The target is an ASCH domain-containing protein from Bacteroidota: MNILKIVIKGEYFDQIAAKTKKFEYRETSPFWQSRLYDNLGKKRSYDKIEFINGYNKNARRMEVKYEGFNKKGELYHIFLGEILSVTK

The starting binder is a nanobody, numbered sequentially along its chain: EVQLVESGGGLVQPGRSLTLSCAASGFIFSRMSMGWYRQAPGKQRELVAAIIAGDATYADSVKGRFTISRDNAKNSIYLQMNSLRPEDTALYYCAALDELEDDKEYWGQGTQVTVSS

The predicted pose of the binder on its target:
Amino acid sequence: MNILKIVIKGEYFDQIAAKTKKFEYRETSPFWQSRLYDNLGKKRSYDKIEFINGYNKNARRMEVKYEGFNKKGELYHIFLGEILSVTK
Amino acid sequence: EVQLVESGGGLVQPGRSLTLSCAASGFIFSRMSMGWYRQAPGKQRELVAAIIAGDATYADSVKGRFTISRDNAKNSIYLQMNSLRPEDTALYYCAALDELEDDKEYWGQGTQVTVSS
């Protein structure tokens, strides 16, 4: 089970939960490149994304199906699939 | 100023253990995703382990062998590396990312781990 964990603001968390936000955008940086590609430059496989609303351990969490990503210019466009769970 | 300082690397035989340490300063430690990354010659930098909102996550290649931990009192993270293999040979970096504030990222200079007979 491979889970991509992403910390986001409450506004965007709510938009994903309401199904009005279909993509998550992250800057093309060494940090995100290392999370999205393996050391051979191949895209990593993830089973799901876990969105965490802030850095607090008790933060709201939501799992969605990982549908891959595209790189477009200076951004990774991470595709969001089916909502699998939402806490509280 | 933000500083990340790694230590604990070295030359070890296959099957042995090492503990890496990363001391952090210059930012609010509890408001960052932190982790260990590595880069071997001829390869791209890869995630090894990270702590994100208190949760540990691991690359498949190290699950069951490596353990990441955090000590907030010392503003430090650690990587316990057990059952080391030659393919774990790499320069290991400590990194911190504020995922809420424009993905501002910080990197240490790295500590070398070499696993060889």
């Amino acid at each position: 089970m491979n889970i991509l964990k992403i910390v986001i603001k409450g506004e965007y968390f709510d938009q994903i939960a309401a199904k009005t936000k279909k993509f998550e955008y992250r800057e093309t940086s060494p940090f995100w490149q290392s999370r999205l590609y393996d050391n051979l430059g191949k895209k990593r496989s993830y089973d799901k994304i876990e969105f965490i609303n802030g850095y607090n351990k008790n933060a709201r969490r939501m799992e969605v199906k990982y549908e891959g990503f595209n790189k477009k210019g200076e951004l990774y466009h991470i595709f969001l699939g089916e909502i699998l769970s939402v806490t509280k | 100023e933000v500083q990340l300082v790694e230590s604990g690397g070295g030359l070890v035989q296959p099957g042995r253990s090492l503990t890496l340490s990363c001391a952090a300063s210059g930012f609010i430690f509890s408001r960052m995703s932190m982790g260990w990354y590595r880069q071997a010659p001829g390869k791209q930098r890869e995630l090894v382990a990270a702590i994100i909102a208190g949760d540990a996550t691991y690359a498949d290649s190290v699950k069951g062998r490596f353990t990441i931990s955090r000590d907030n009192a010392k503003n430090s993270i650690y990587l316990q590396m057990n059952s080391l293999r030659p393919e774990d040979t790499a320069l290991y970096y400590c990194a911190a990312l504020d995922e809420l504030e424009d993905d501002k990222e910080y990197w240490g200079q790295g500590t070398q781990v070499t696993v060889s007979s």

All structures and binding outcomes described here are computed predictions, not laboratory measurements.

## Design 1: L97N and D103N

In the starting nanobody, the first reference, CDR3 residue L97 packs against target F31 and W32. D103 forms a salt bridge with target R26 and hydrogen bonds with W32 and the E27 backbone.

Together, L97N and D103N are predicted to be advantageous, and this design becomes the reference. N97 retains F31 and N103 retains W32, while binder L47 gains a backbone bond to target S34 and binder E99 reaches F31. These gains may outweigh the lost contacts, but neither mutation can be credited alone.

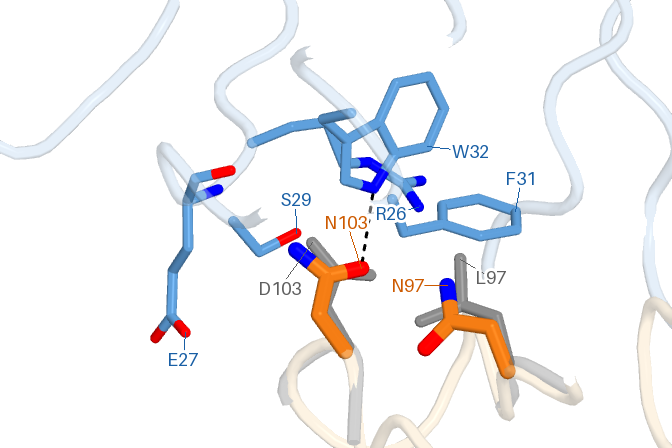
L97N and D103N, with old side chains gray, new ones orange, and target R26, E27, F31 and W32 blue. Here and below, any dashes link polar atoms that lie close in one sampled model; some don't hold up in repeat predictions, and the text doesn't count them.

## Design 2: S33M and I52L

S33M enlarges a CDR1 serine that grazes target V7 and Y55, while I52L reshapes a CDR2 residue resting on target K5.

The modelled interface deteriorates. No reliable pose emerges, so contacts cannot show which mutation is responsible.

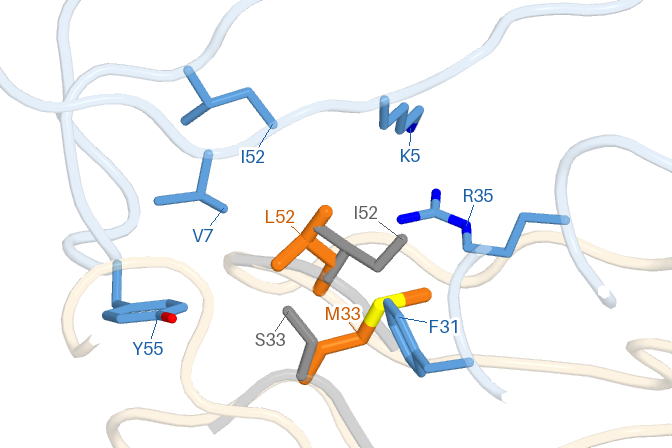
S33M and I52L with target K5, V7, F31 and Y55.

## Design 3: R31L

R31L replaces a CDR1 arginine that only brushes target Y55.

The mutation is predicted to be tolerated, and the reference stays. Leucine is similarly peripheral, which may explain the indifference, although binder D98 loses its hydrogen bond to Y55.

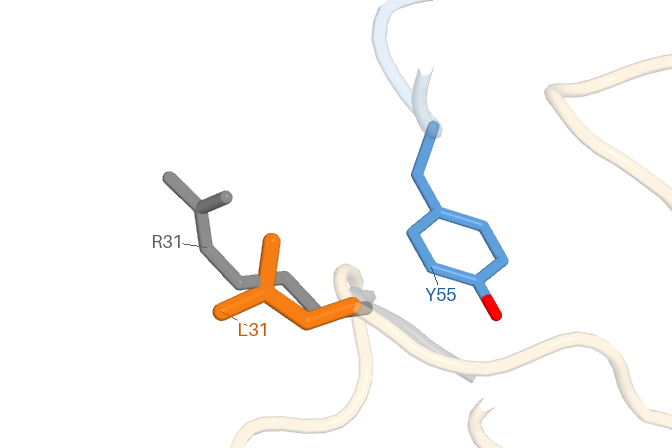
R31L beside target Y55.

## Design 4: L100M

L100M alters a CDR3 leucine lying against target V7, I8, K9 and Y55.

Predicted binding is about the same, so leucine remains. Methionine keeps those contacts and adds target G54, suggesting that either hydrophobic chain covers this patch adequately.

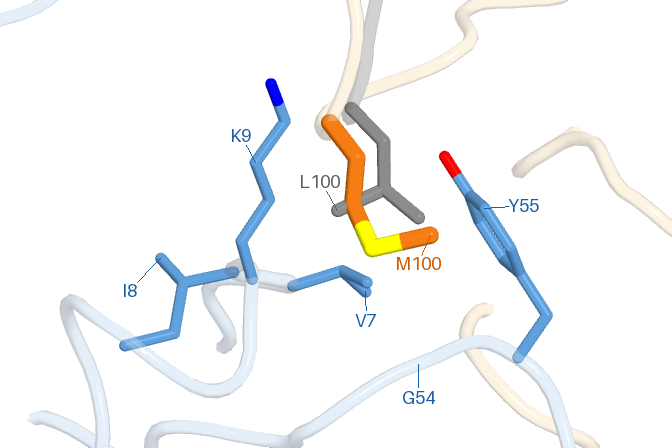
L100M with target V7, I8, K9, G54 and Y55.

## Design 5: D55Q

D55Q neutralizes a CDR2 aspartate that forms salt bridges with target K5 and R61, close to the like-charged E50.

This design is expected to be a much weaker binder and cannot be placed confidently. Attraction to the basic residues probably matters more than relieving repulsion from E50.

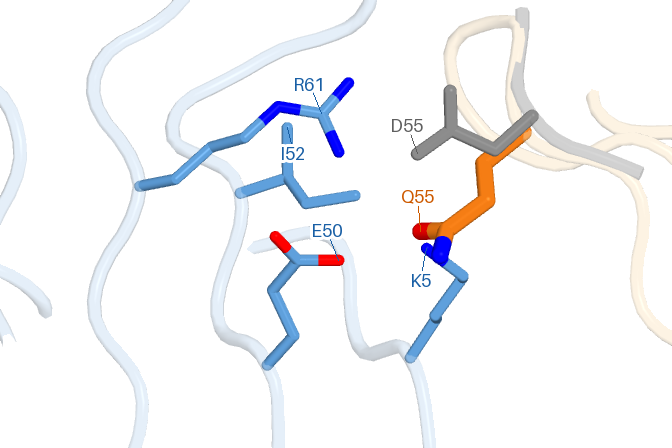
D55Q laid onto the earlier pose, with target K5, E50 and R61.

## Design 6: S33W

S33W puts a large aromatic group where serine lightly touches target V7 and Y55.

The mutation is predicted to be damaging. Tryptophan reaches target F31, and some contacts form elsewhere, but framework residues K43 and Q44 lose their hold on the target's N39 loop. Accommodating the bulk may cost contacts farther away.

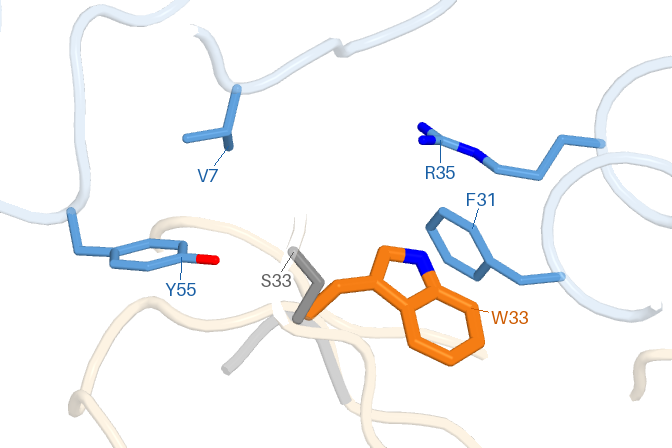
S33W with target V7, F31, R35 and Y55.

## Design 7: E99M

E99M removes a CDR3 charge. The glutamate forms salt bridges with target R26 and R35, touches V7 and F31, and hydrogen-bonds to the V7 backbone.

The modelled interface improves, giving a new reference. Methionine nestles against target I6, V7, F31 and W32, while its backbone preserves bonds to R26 and Y55. This largely nonpolar site seems to reward hydrophobic packing over charge pairing, perhaps because burying a carboxylate means stripping away its water.

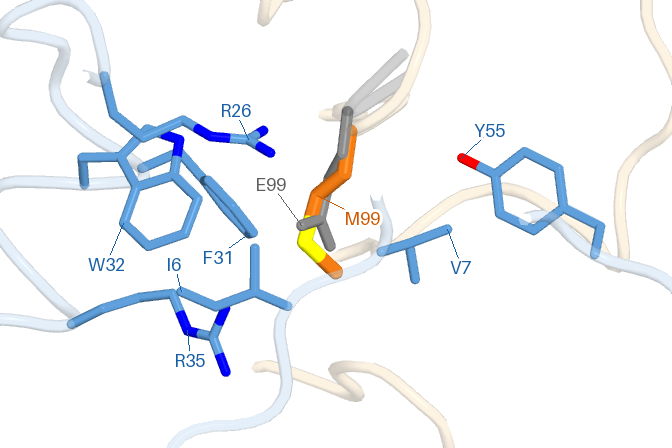
E99M among target I6, V7, R26, F31, W32 and R35.

## Design 8: R31G and D55R

R31G removes a side chain now resting on target Y55, and D55R reverses the charge paired with target K5.

The result is expected to be a weaker binder. Glycine scarcely reaches Y55, and R55 brings positive charge near K5. Repulsion would fit the D55Q result, though lost packing may contribute.

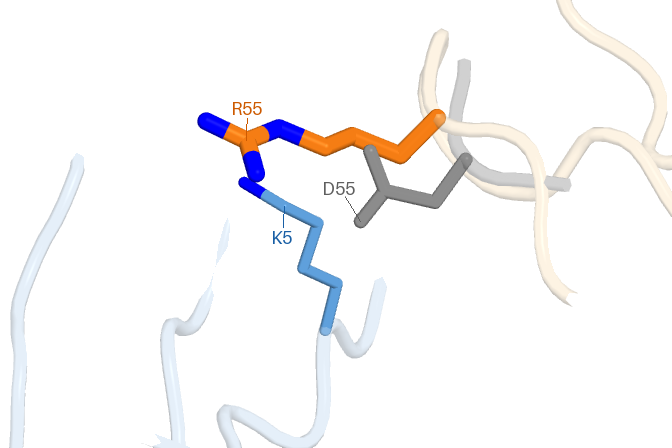
D55R beside target K5.

## Design 9: S33D

S33D introduces a charge where the reference's serine now contacts target F31.

The modelled interface deteriorates. Aspartate keeps F31 and hydrogen-bonds to target Y55, but binder D98 loses its own bond there. Trading one bond for another may not repay the cost of placing a charge between aromatic rings.

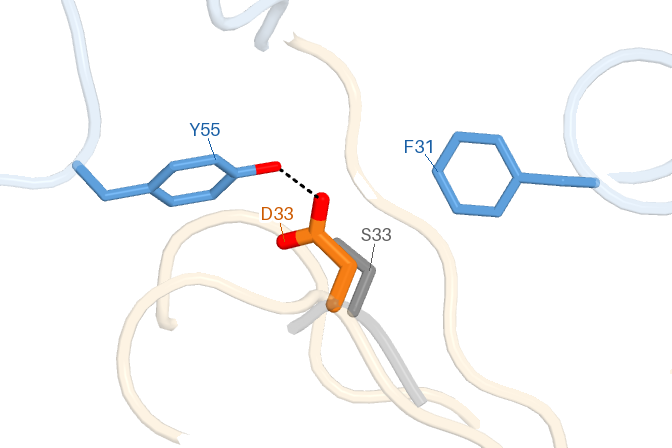
S33D with target F31 and Y55.

## Design 10: S33N and E105R

S33N and E105R change two residues touching target F31. E105, in CDR3, also hydrogen-bonds to target S29 and the F31 backbone.

The pair is predicted to be tolerated but is not carried forward. Both new residues touch F31, without those bonds, and the pose shifts. Binder D102 and N103 gain packing while M99 loses some, so the changes may cancel.

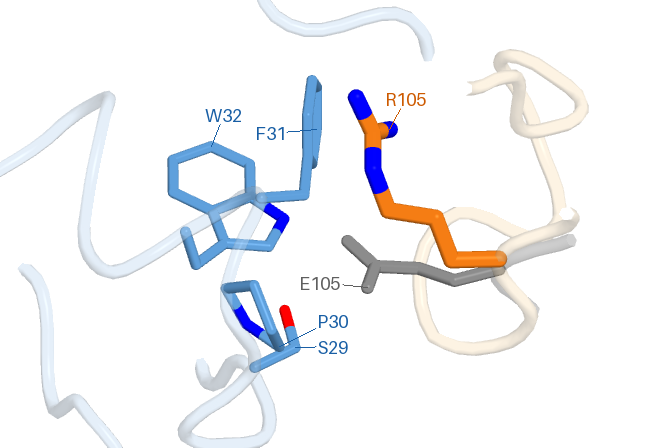
E105R with target S29, P30, F31 and W32.

## Design 11: D98M

D98M replaces the CDR3 aspartate that hydrogen-bonds to target Y55.

It is predicted to be severely damaging, with no dependable pose. That bond disappears harmlessly in design 3, so its loss is an incomplete explanation; aspartate may also support the loop's shape, or methionine may not fit.

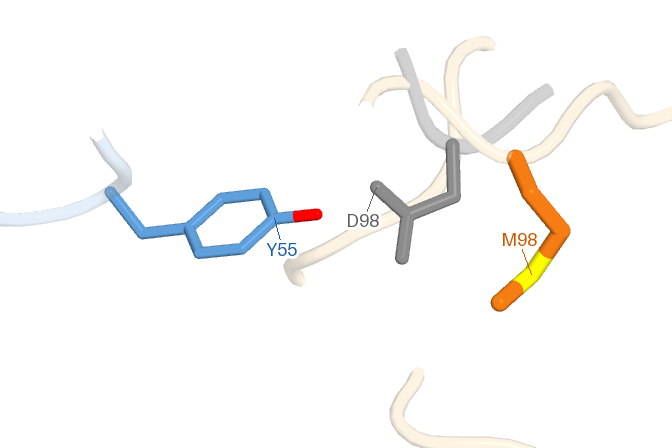
D98M beside target Y55.

## Design 12: D102M

D102M changes a CDR3 aspartate that just skims target E27.

The modelled interface is about as good as before, and the reference stands. Methionine reaches target Y25, R26 and L75, and new backbone bonds appear nearby. However, binder E105 now sits near the like-charged E27, possibly offsetting these gains.

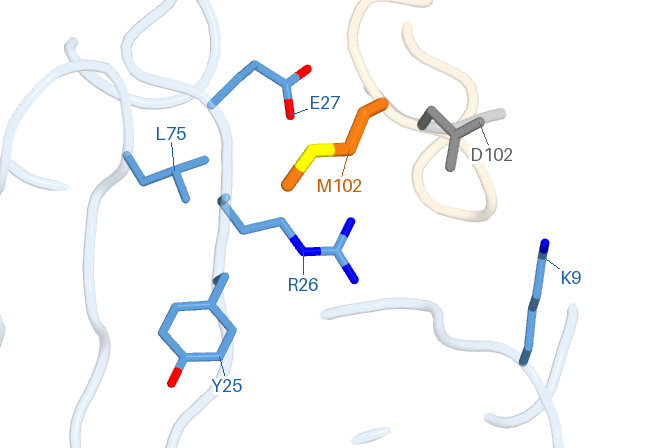
D102M with target Y25, R26, E27 and L75.

## Design 13: A53E

A53E lengthens a CDR2 alanine that touches target K5.

This design is expected to be a stronger binder and becomes the reference. E53 lies along target K5, V7 and I52, and gains a backbone hydrogen bond to K5. It forms no salt bridge, so the benefit may owe more to reach and packing than to charge.

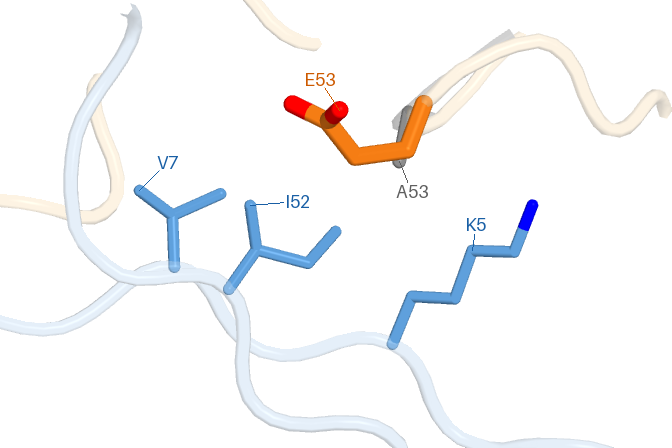
A53E with target K5, V7 and I52.

## Design 14: E53D and L100I

E53D shortens the side chain spanning target K5, V7 and I52. L100I moves the branch point of the leucine that covers target V7, I8, K9 and Y55 and bonds to Y55 through its backbone.

The modelled interface deteriorates sharply. D53 gains salt bridges with target K5 and R61 but loses V7 and approaches E50, while binder D55 stops packing against K5. I100 keeps its packing but loses the backbone bond. Either mutation could be responsible, despite both looking conservative.

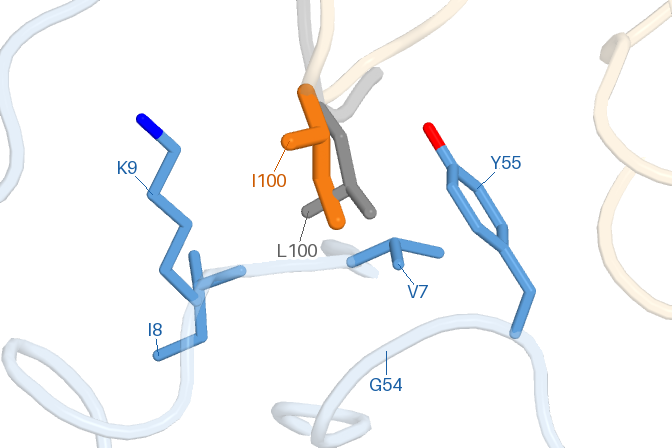
L100I with target V7, I8, K9 and Y55.

## Design 15: R31N and L100D

R31N and L100D alter two residues resting on target Y55, with the leucine also covering V7, I8 and K9.

A far weaker binder is expected, and its pose is uncertain. Putting a charge on leucine's mostly nonpolar patch is a plausible cause, but R31N cannot be excluded.

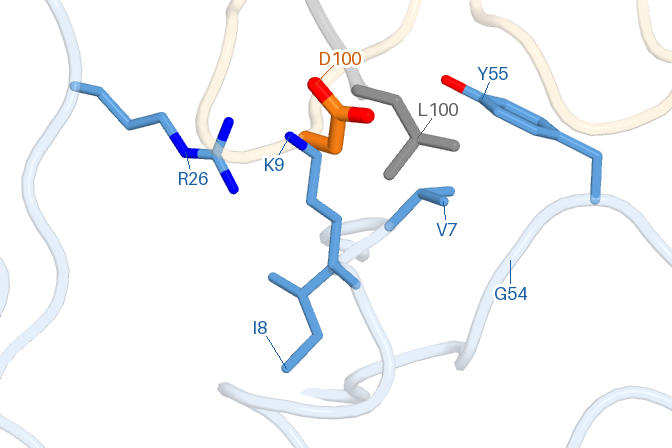
L100D with target V7, I8, K9 and Y55.

## Design 16: M99E

M99E restores glutamate where methionine contacts target I6, V7, F31 and W32.

The reversal is predicted to be highly damaging and yields no trustworthy pose. This supports a hydrophobic preference here, although the contacts do not explain why the loss exceeds the earlier gain.

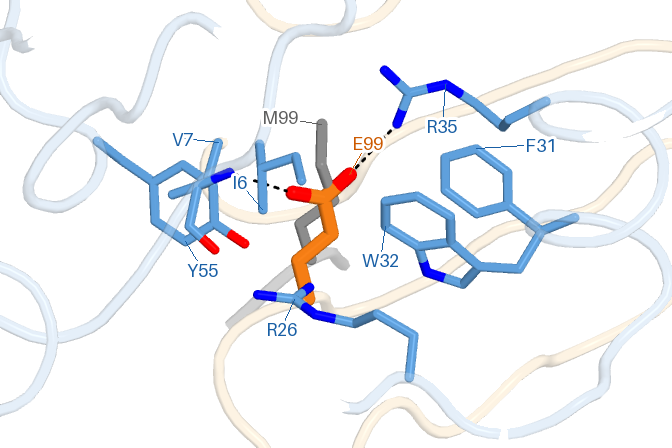
M99E among target I6, V7, F31 and W32.

## Design 17: A59Q and E105T

A59Q extends a CDR2 alanine that hardly reaches target N39. E105T shortens the glutamate bonded to target S29 and the F31 backbone.

The modelled interface deteriorates greatly. Q59 meets N39, but T105 loses both bonds and most contact with F31. Binder L47 and L100 also lose backbone bonds. Threonine may be too short, though the two mutations' effects cannot be separated.

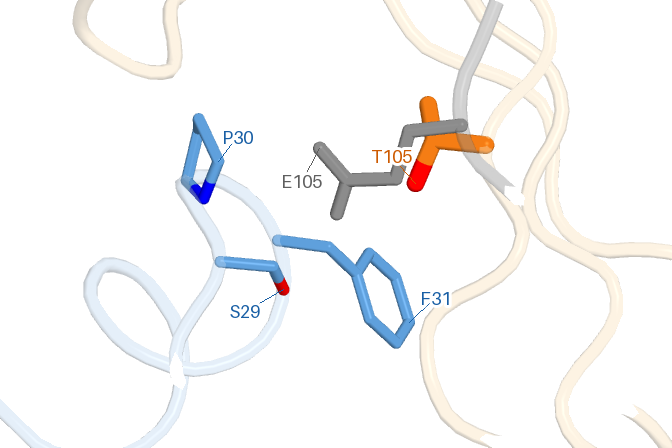
E105T with target S29, P30 and F31.

## The resulting nanobody

Design 13 is the best overall. It carries A53E, L97N, E99M and D103N, and is expected to be a much stronger binder than the start.

Its sequence is: EVQLVESGGGLVQPGRSLTLSCAASGFIFSRMSMGWYRQAPGKQRELVAAIIEGDATYADSVKGRFTISRDNAKNSIYLQMNSLRPEDTALYYCAANDMLEDNKEYWGQGTQVTVSS

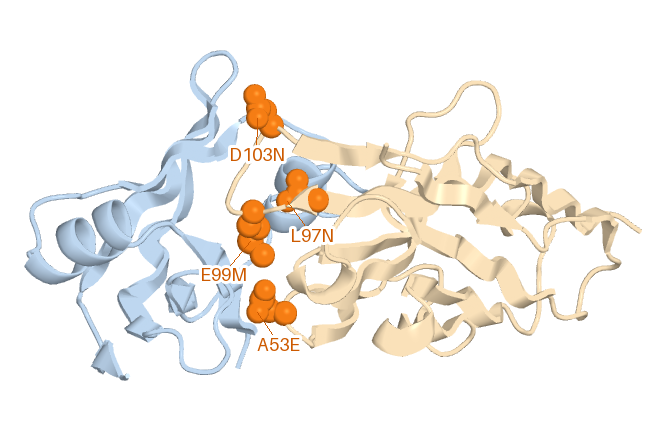
The final complex, with the target pale blue, the binder pale orange and the mutated side chains as orange spheres.

## What this target wants

The predictions favor a CDR3 that lays hydrophobic side chains against the target's I6–I8 strand and aromatic F31, W32 and Y55: methionine at binder position 99, and leucine or methionine at 100. Around these, they favor aspartate at 98, the asparagine pair at 97 and 103, and probably a long side chain at 105. In CDR2, they favor glutamate at 53 for packing and aspartate at 55 to pair with target K5.

They argue against bulk or negative charge at binder position 33, removing the acids at 55 or 98, and placing an acid at 99 or, less certainly, 100. Extra contacts and salt bridges are no guarantee of better predicted binding when they disturb existing ones.